Student: The target is the N-terminal domain of a DsbD-type thiol:disulfide interchange protein from Methylomonas: MALGLAFAALAATWAEDTQPLLQPDDAFQFSAELVGRDTLALSWDIADGYYLYRQKFKFAAKTADIVIDVPSFPTGQNRQDPQFGNVEIFRERLELVLPFQRRSAAGETLNLEVTYQGCADIGVCYLPIRKTIGFDLPEAAARPE

The starting binder is a 66-residue minibinder: PIFDFDDGYGYEDIPEDEILEFLAYQYRRLLAKLGSGDKEKAKEAFKKFKKINPQVTWEQLEKYLQ

Backbone model:
């Protein structure tokens, strides 16, 4: 009465169990906010098993009347890196303070390009990532009264 | 060149051959992790690689794997 087939399932067909690489935005989760009138707070949440290169950060204001000051980097970890040799890296979370100067008091939009690059500990590196972010800046000197 | 450098990737100023050399190096690293040696593992490595590098084709990459 039973057409019970013996299941000699070949479980070996499931043996390819390599951890997938995270998408760039999941490995390196960037965020930014305007603090006061003249400072950006930038942050990266960096997934476990991943890191960012200190030396690969770039910041460019695309707004002509705005000059980016020197970013405040914390001390990172030194690493002999397979890709780039002796480098400094960040893991877990990076927070930066980025002051900027305005030449105009008029309201304007700050457009910032942020570039960063990182790798997985398994030895696979990502292409550099560029994000463009925008902030509406209020008028600097003139308060309507 | 088939890369769109304006999609949030910061490699606009890098020549295409340098990008492909970099990617080929990363692919070889991934392939080593999966265990090189046959066509099925090479296909699986490229599938995983393409998920994080969606604009690269096998034809482009293969030229730098020789």
């Amino acid at each position: 009465m039973a057409l019970g087939l013996a299941f000699a399932a070949l479980a070996a067909t499931w043996a390819e169990d390599t951890q997938p690489l995270l998408q760039p935005d999941d490995a390196f989760q960037f965020s930014a906010e305007l603090v006061g009138r003249d400072t950006l707070a930038l942050s990266w949440d960096i997934a476990d098993g991943y890191y960012l290169y200190r030396q690969k950060f770039k910041f460019a204001a695309k707004t002509a009347d705005i000059v980016i000051d020197v970013p405040s980097f914390p001390t990172g970890q030194n690493r002999q890196d397979p890709q780039f040799g002796n480098v400094e890296i960040f893991r877990e979370r990076l927070e930066l303070v980025l002051p900027f100067q305005r030449r105009s008091a008029a309201g304007e939009t700050l457009n910032l390009e942020v570039t960063y690059q990182g790798c997985a500990d398994i030895g696979v590196c990502y292409l550099p990532i560029r994000k463009t972010i925008g902030f509406d800046l209020p008028e600097a000197a003139a308060r309507p009264e | 060149p088939i890369f769109d450098f304006d999609d949030g990737y910061g490699y606009e100023d890098i020549p295409e051959d340098e990008i492909l050399e970099f990617l080929a190096y990363q692919y070889r690293r991934l392939l080593a992790k999966l265990g090189s040696g046959d066509k099925e593992k090479a296909k699986e490595a490229f599938k995983k690689f393409k998920k994080i590098n969606p604009q690269v084709t096998w034809e482009q990459l293969e030229k730098y794997l020789q």

What does the site look like?

Tutor: It centers on target residues Ile122 to Arg130, flanked by Gln83 and the stretch around Leu21. The binder's first helix sets Phe22 against target Gln83, Cys125, Tyr126 and Leu127. Its N-terminal loop runs alongside Pro128 and Arg130, and its second helix meets Leu21, Gln23 and Tyr126. All structures and binding effects here are a model's predictions, presumably sensible, but not measurements.

Student: What does Phe5Glu + Gln26Leu + Arg29His do to the starting binder?

Tutor: This mutant is predicted to bind much worse, with no reliable pose. Binder Gln26 originally hydrogen-bonds to target Gln83 and the Cys125 backbone, and Arg29 to the Gly123 backbone. Leucine's side chain cannot make such bonds, and histidine has less reach. Either could matter, as could placing an acid at position 5, whose backbone bonds to target Arg130.

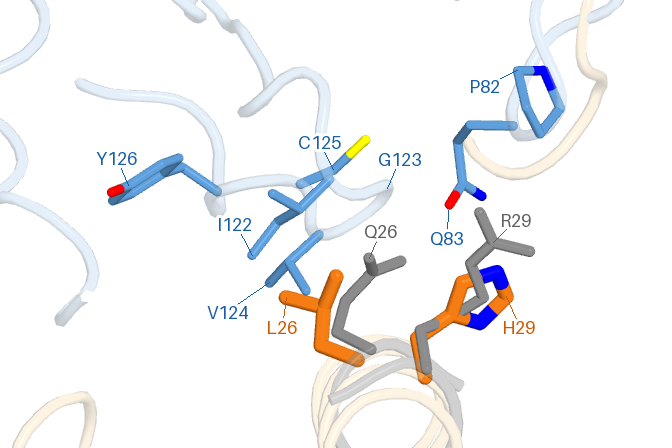
Gln26Leu and Arg29His near target Gln83, Gly123 and Cys125, with old side chains gray, new ones orange and target residues blue. Here and below, any dashes link polar atoms that lie close in one sampled model; the text counts only contacts that most of the models share.

Student: How about Lys50Leu, in the second helix?

Tutor: It is a poorer predicted binder. Neither side chain holds a target contact, yet the pose moves. Binder Lys51 loses its backbone bond to target Gln23, and Ile52 trades Leu21 and Tyr126 for Gln23, while Phe49 picks up Tyr126. The effect seems indirect.

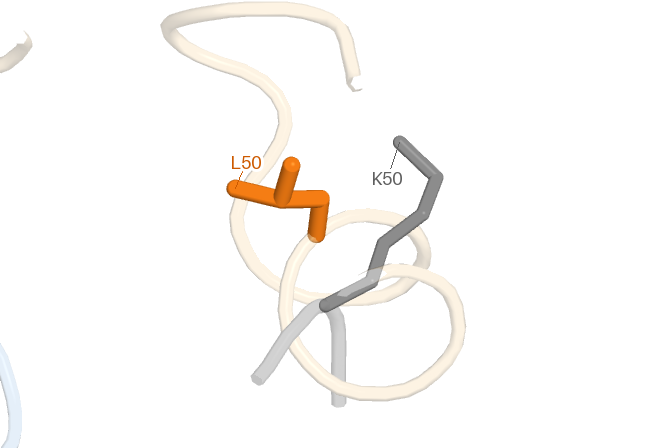
Lys50Leu, with no target residue close enough to show.

Student: And Tyr11Val + Phe22Gln + Lys51Leu + Ile52Leu?

Tutor: Predicted binding is far worse, and no convincing complex forms. Binder Tyr11 and Phe22 normally both cover target Leu127, so removing their rings plausibly strips away nonpolar packing. But the residues facing target Gln23, Leu21 and Tyr126 change too, so the blame cannot be assigned.

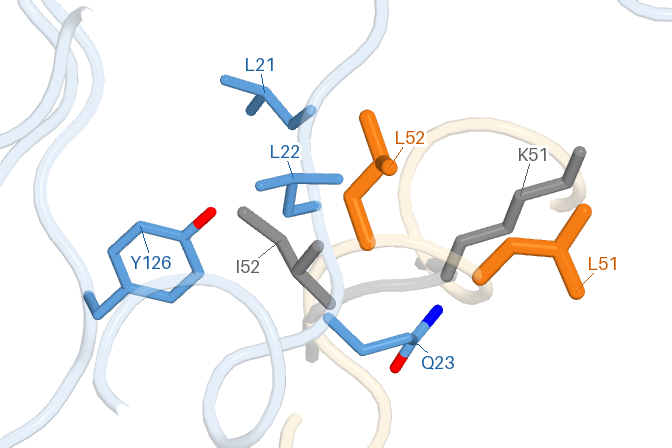
Lys51Leu and Ile52Leu beside target Leu21, Gln23 and Tyr126.

Student: What about Leu34Met, in the first helix?

Tutor: It is predicted to bind better and becomes the incumbent, the design that subsequent mutants are built on and compared with. Neither residue has a lasting target contact, though binder Ile19 now packs against target Leu127. Flexible methionine may let the helix settle differently, but the contacts offer no direct explanation.

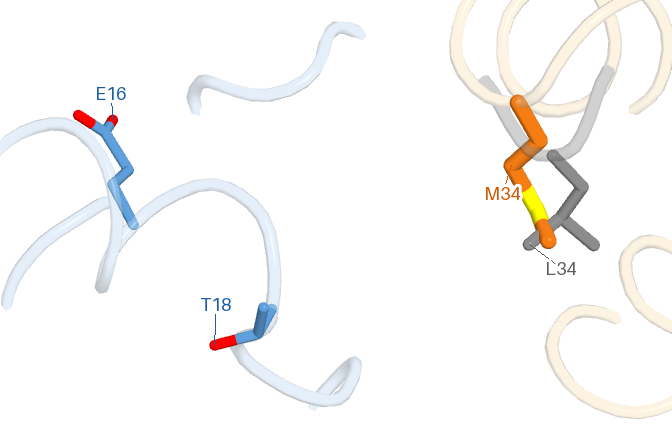
Leu34Met near target Glu16 and Thr18.

Student: What happens with Asp17Glu + Gln26Asn + Lys48Glu?

Tutor: This is a better predicted binder, and all three substitutions carry forward. Where binder Lys48 only grazes target Leu21, Glu48 rests on Pro20 and hydrogen-bonds to the Leu21 backbone, as suits a carboxylate facing a backbone NH. The shorter Asn26 keeps the amide and its bond to the Cys125 backbone. Glu17 makes no steady contact, and Ile19's packing on Leu127 fades. Glu48 is a tempting explanation, but it is not tested alone.

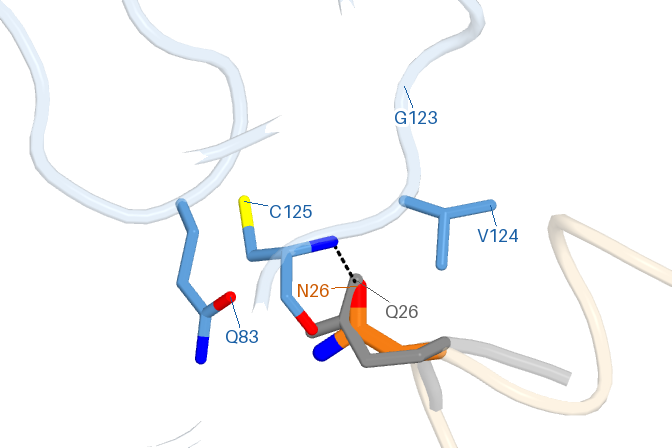
Gln26Asn beside target Gln83, Gly123, Val124 and Cys125.

Student: How does Phe5Ile + Asp6Ala + Met34Leu + Gln55Asn compare?

Tutor: The mutant is predicted to bind worse. Binder Phe5's packing and backbone bond with target Arg130 disappear, as do the faint contacts of the other three positions. The pose shifts, and binder Gly8 and Gly10 lose their backbone pairing with Arg130 and Pro128. That loosened loop may be the cost, though the favorable Met34 is also reversed.

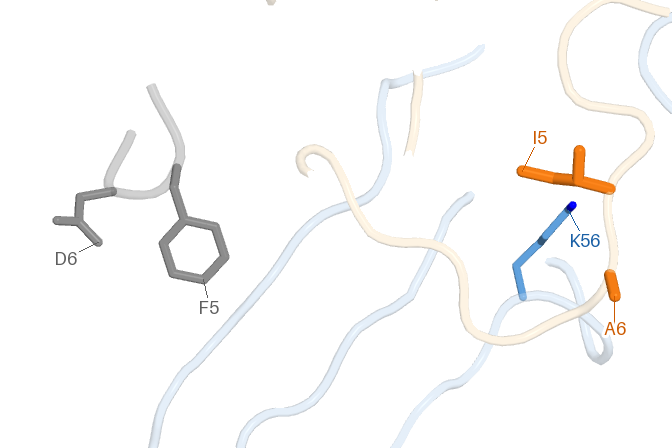
Phe5Ile and Asp6Ala, with target Lys56.

Student: What of Asp6Ser + Asp13Asn + Phe22Pro + Glu48Thr?

Tutor: It is a far poorer predicted binder, with no dependable placement. Proline removes the binder's ring from target Cys125, Tyr126 and Leu127, and tends to disrupt helices. Threonine is probably too short to reproduce Glu48's bond to target Leu21. The two aspartates have little or no contact to lose.

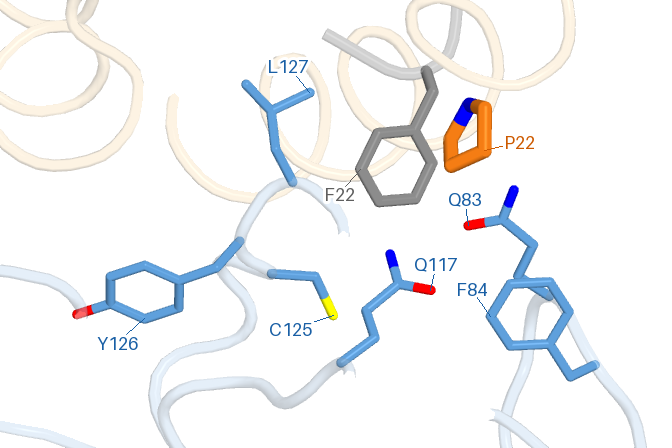
Phe22Pro among target Gln83, Cys125, Tyr126 and Leu127.

Student: And Asp6Ser + Asp13Glu + Phe22Tyr + Glu48Ile?

Tutor: Again the prediction is much worse binding and no trustworthy pose. Tyrosine keeps the ring at binder position 22 but adds a hydroxyl, which that spot may not accommodate. Isoleucine also cannot replace Glu48's side-chain hydrogen bonding, so tyrosine is not necessarily responsible.

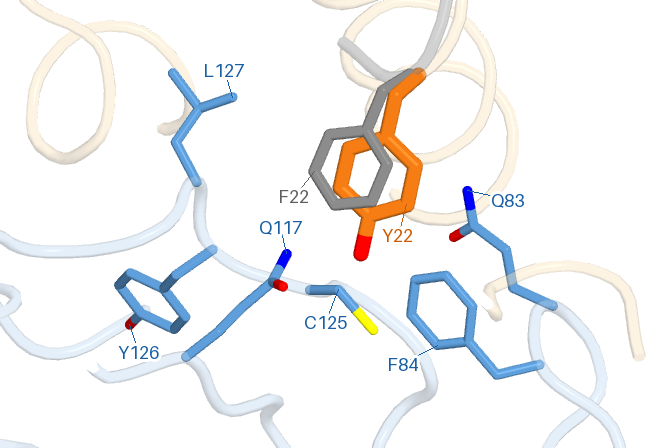
Phe22Tyr among target Gln83, Phe84, Gln117 and Tyr126.

Student: Does Ile2Val change anything?

Tutor: It is predicted to bind about as well, so the incumbent stays. Trimming a methyl group here affects no direct target contact. Binder Tyr9 gains packing on target Ile129, without an evident payoff.

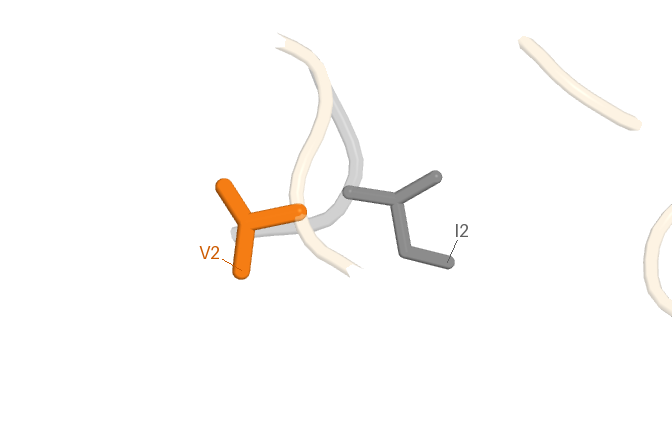
Ile2Val, with no target residue in range.

Student: What about Phe5Asp + Asp6Tyr + Ile52Phe?

Tutor: This one is predicted to bind far worse, and its docking is uncertain. In the incumbent, binder Ile52 nestles among target Leu21, Pro24 and Tyr126, where a rigid ring may be too bulky. The other substitutions swap ring and charge beside target Arg130, which could also unsettle the loop.

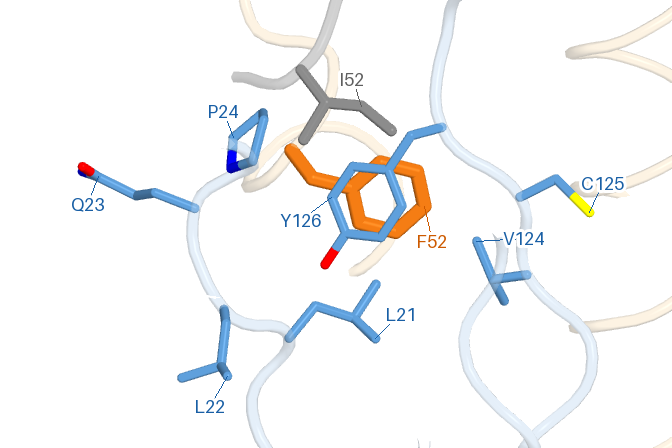
Ile52Phe beside target Leu21, Pro24 and Tyr126.

Student: How does Asp7Thr + Gly8Arg + Met34Ile + Glu48Asp fare?

Tutor: It is a much poorer predicted binder, lacking a credible pose. Binder Gly8 ordinarily pairs backbone to backbone with target Arg130. Arginine there restricts the backbone and brings like charges together, while the neighboring acid is removed. Asp48 may also fall short of target Leu21, and Met34 is lost. Any of these could contribute.

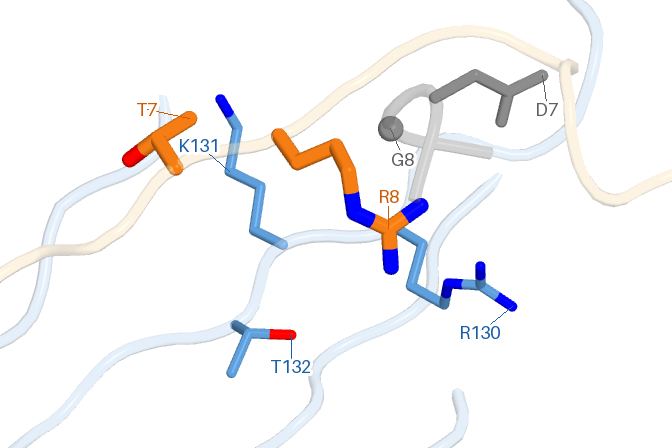
Asp7Thr and Gly8Arg beside target Arg130, Lys131 and Thr132.

Student: And Leu30Tyr + Lys33Phe + Glu48Asn + Ile52Tyr?

Tutor: Predicted binding becomes much worse, with no settled complex. Binder Leu30, Glu48 and Ile52 all contact target Leu21 in the incumbent, while Lys33 reaches Thr18 and Ile122. Adding three aromatic rings may overcrowd this region, and Asn48 gives up glutamate's length and charge.

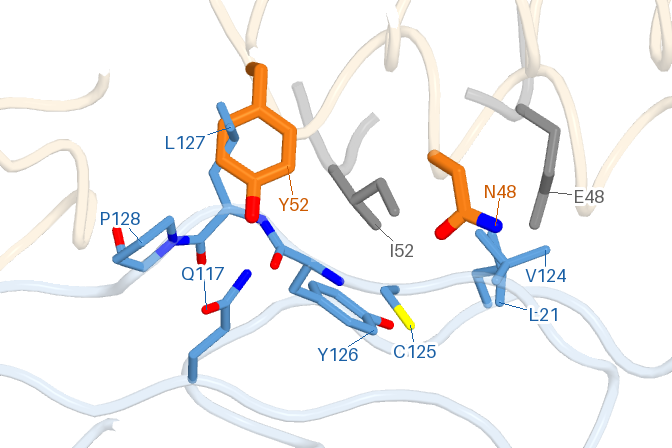
Glu48Asn and Ile52Tyr near target Leu21, Val124 and Tyr126.

Student: What does Asp6Gly + Phe22Trp + Lys51Thr give?

Tutor: A far poorer predicted binder, which the model cannot place reliably. Tryptophan may be too large for Phe22's seat between target Gln83 and Leu127. Binder Lys51 bonds to target Gln23 through its backbone, which threonine retains, although a β-branched residue could disturb the helix end. Gly6 may also loosen the loop.

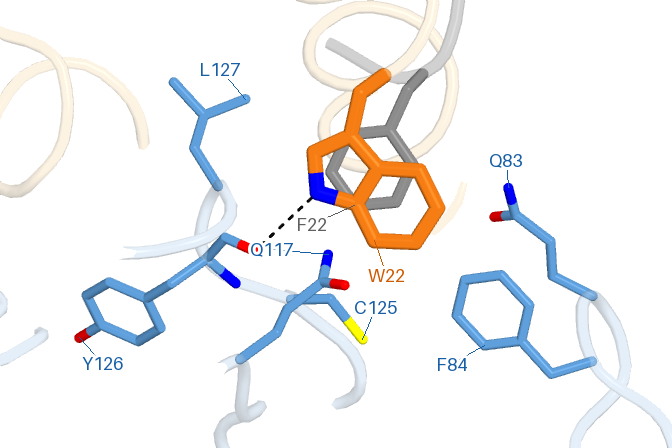
Phe22Trp among target Gln83, Cys125, Tyr126 and Leu127.

Student: What about Phe5Tyr alone?

Tutor: Predicted binding is essentially unchanged, and the substitution is not kept. Binder Tyr5 gives up the packing and backbone bond with target Arg130 and merely brushes Phe30, Lys131 and Thr132. This suggests those Phe5 contacts are dispensable, and may not explain the earlier losses.

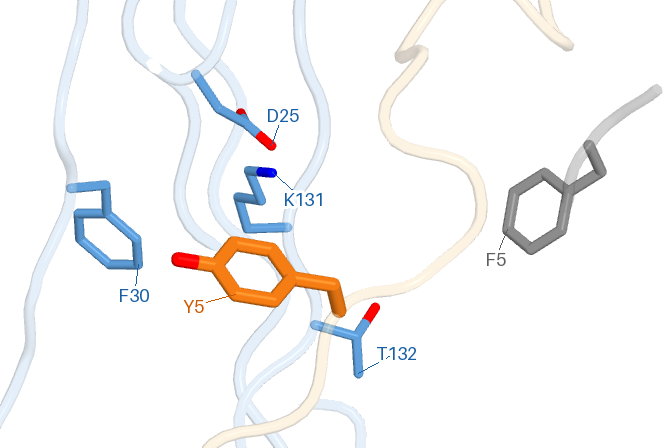
Phe5Tyr near target Phe30, Lys131 and Thr132.

Student: How about Tyr25Ile + Leu30Phe + Lys51Leu + Asn53Leu?

Tutor: It is predicted to bind much worse and finds no clear pose. Binder Tyr25's broad ring normally lies against target Gln83, and Leu30 fits against Leu21 and Val124. Shrinking one and enlarging the other could spoil the helix's fit, though the substitutions near target Gln23 and Leu127 cloud that reading.

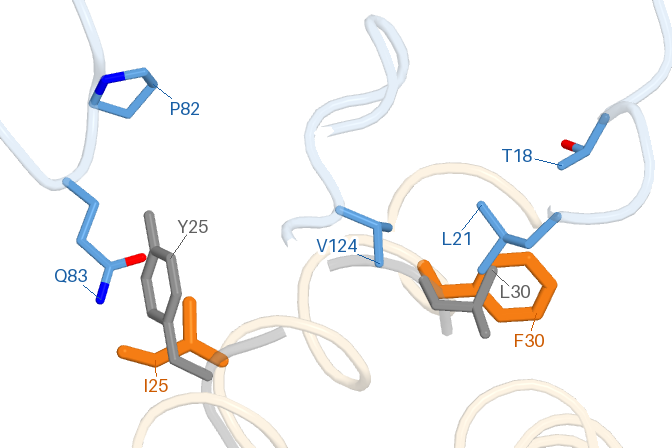
Tyr25Ile and Leu30Phe near target Leu21, Gln83 and Val124.

Student: And Ile19Leu, in the first helix?

Tutor: That makes a poorer predicted binder. Leucine packs against target Leu127, which isoleucine only skims, but binder Arg29 loses its packing on target Pro82. Perhaps the altered branching nudges the helix, so that a gain at one end costs contact at the other.

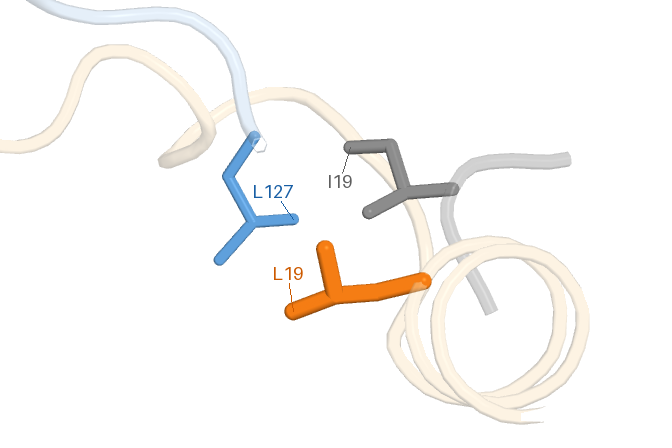
Ile19Leu beside target Leu127.

Student: What happens with Asp6Ala + Tyr9Phe + Asn26Lys + Arg29Tyr?

Tutor: The mutant is predicted to bind far worse, with its position unresolved. Binder Asn26 and Arg29 otherwise hydrogen-bond to the target backbone at Cys125 and Gly123, and lysine and tyrosine probably cannot match that geometry. Phe9 keeps the ring that lies on target Leu127 and looks milder, but it is not isolated.

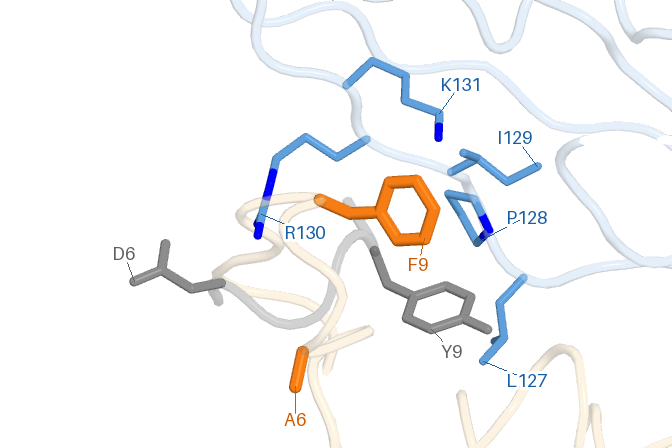
Asp6Ala and Tyr9Phe near target Leu127, Ile129 and Arg130.

Student: What about Ile2Val + Lys33Ala + Ser36Gly + Lys43Glu?

Tutor: It is predicted to bind better and replaces the incumbent. Binder Ala33 still packs on target Ile122, although the backbone bond to Thr18 goes. The other three positions have no steady target contact. Elsewhere, binder Tyr9 gains packing on Ile129, and Glu12 on Arg130. Ile2Val alone gives that Tyr9 contact with no predicted benefit, so the other substitutions probably matter, but the contacts do not say which.

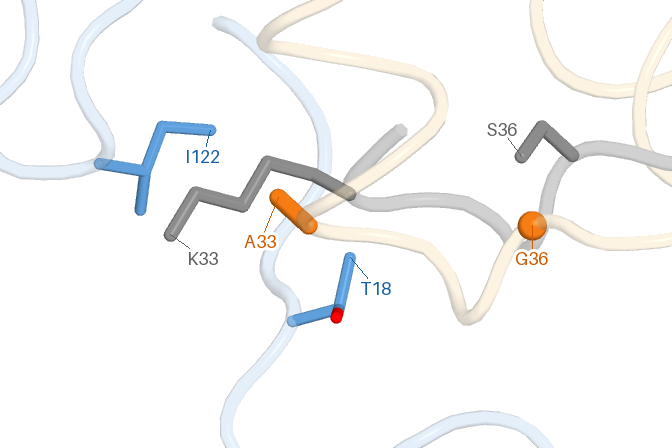
Lys33Ala and Ser36Gly near target Thr18 and Ile122.

Student: Which design comes out best overall?

Tutor: That last mutant, a far better predicted binder than the start, with a confidently modelled interface. It carries Ile2Val + Asp17Glu + Gln26Asn + Lys33Ala + Leu34Met + Ser36Gly + Lys43Glu + Lys48Glu: PVFDFDDGYGYEDIPEEEILEFLAYNYRRLLAAMGGGDKEKAEEAFKEFKKINPQVTWEQLEKYLQ

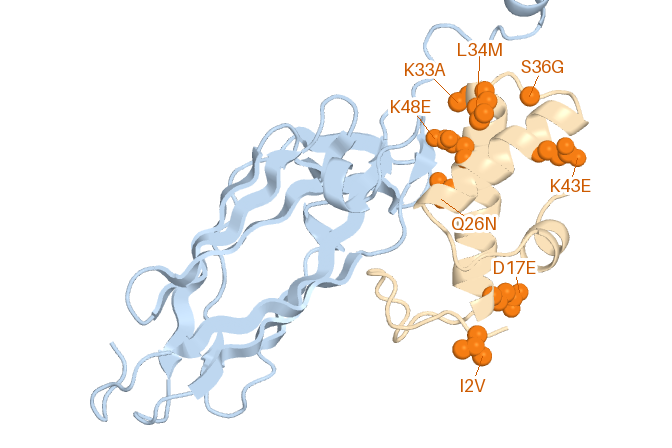
The final complex, with the target pale blue, the binder pale orange and side chains that differ from the start as orange spheres.

Student: So what does this target want from a binder?

Tutor: The predictions favor a close-fitting nonpolar surface edged by hydrogen bonds to the target's backbone. Binder Phe22 sits over target Cys125, Tyr126 and Leu127, with Tyr9, Tyr11 and Leu23 also covering Leu127, and Tyr25 on Gln83. Medium-sized aliphatic residues, Leu30 and Ile52, suit target Leu21, while alanine at 33 suffices against Ile122.

On the polar side, they favor an amide at binder position 26 for the Cys125 backbone, arginine at 29 beside Gly123, and glutamate at 48 for the Leu21 backbone. In the loop, Gly8 and Gly10 pair with the target's backbone, and Glu12 forms a salt bridge with Arg130.

They argue against replacing Phe22, putting rings at 30 or 52, or disturbing those polar contacts, although that evidence comes from combined substitutions. Single substitutions favor keeping Ile19, Met34 and Lys50, so even residues with little target contact should not be assumed free to change.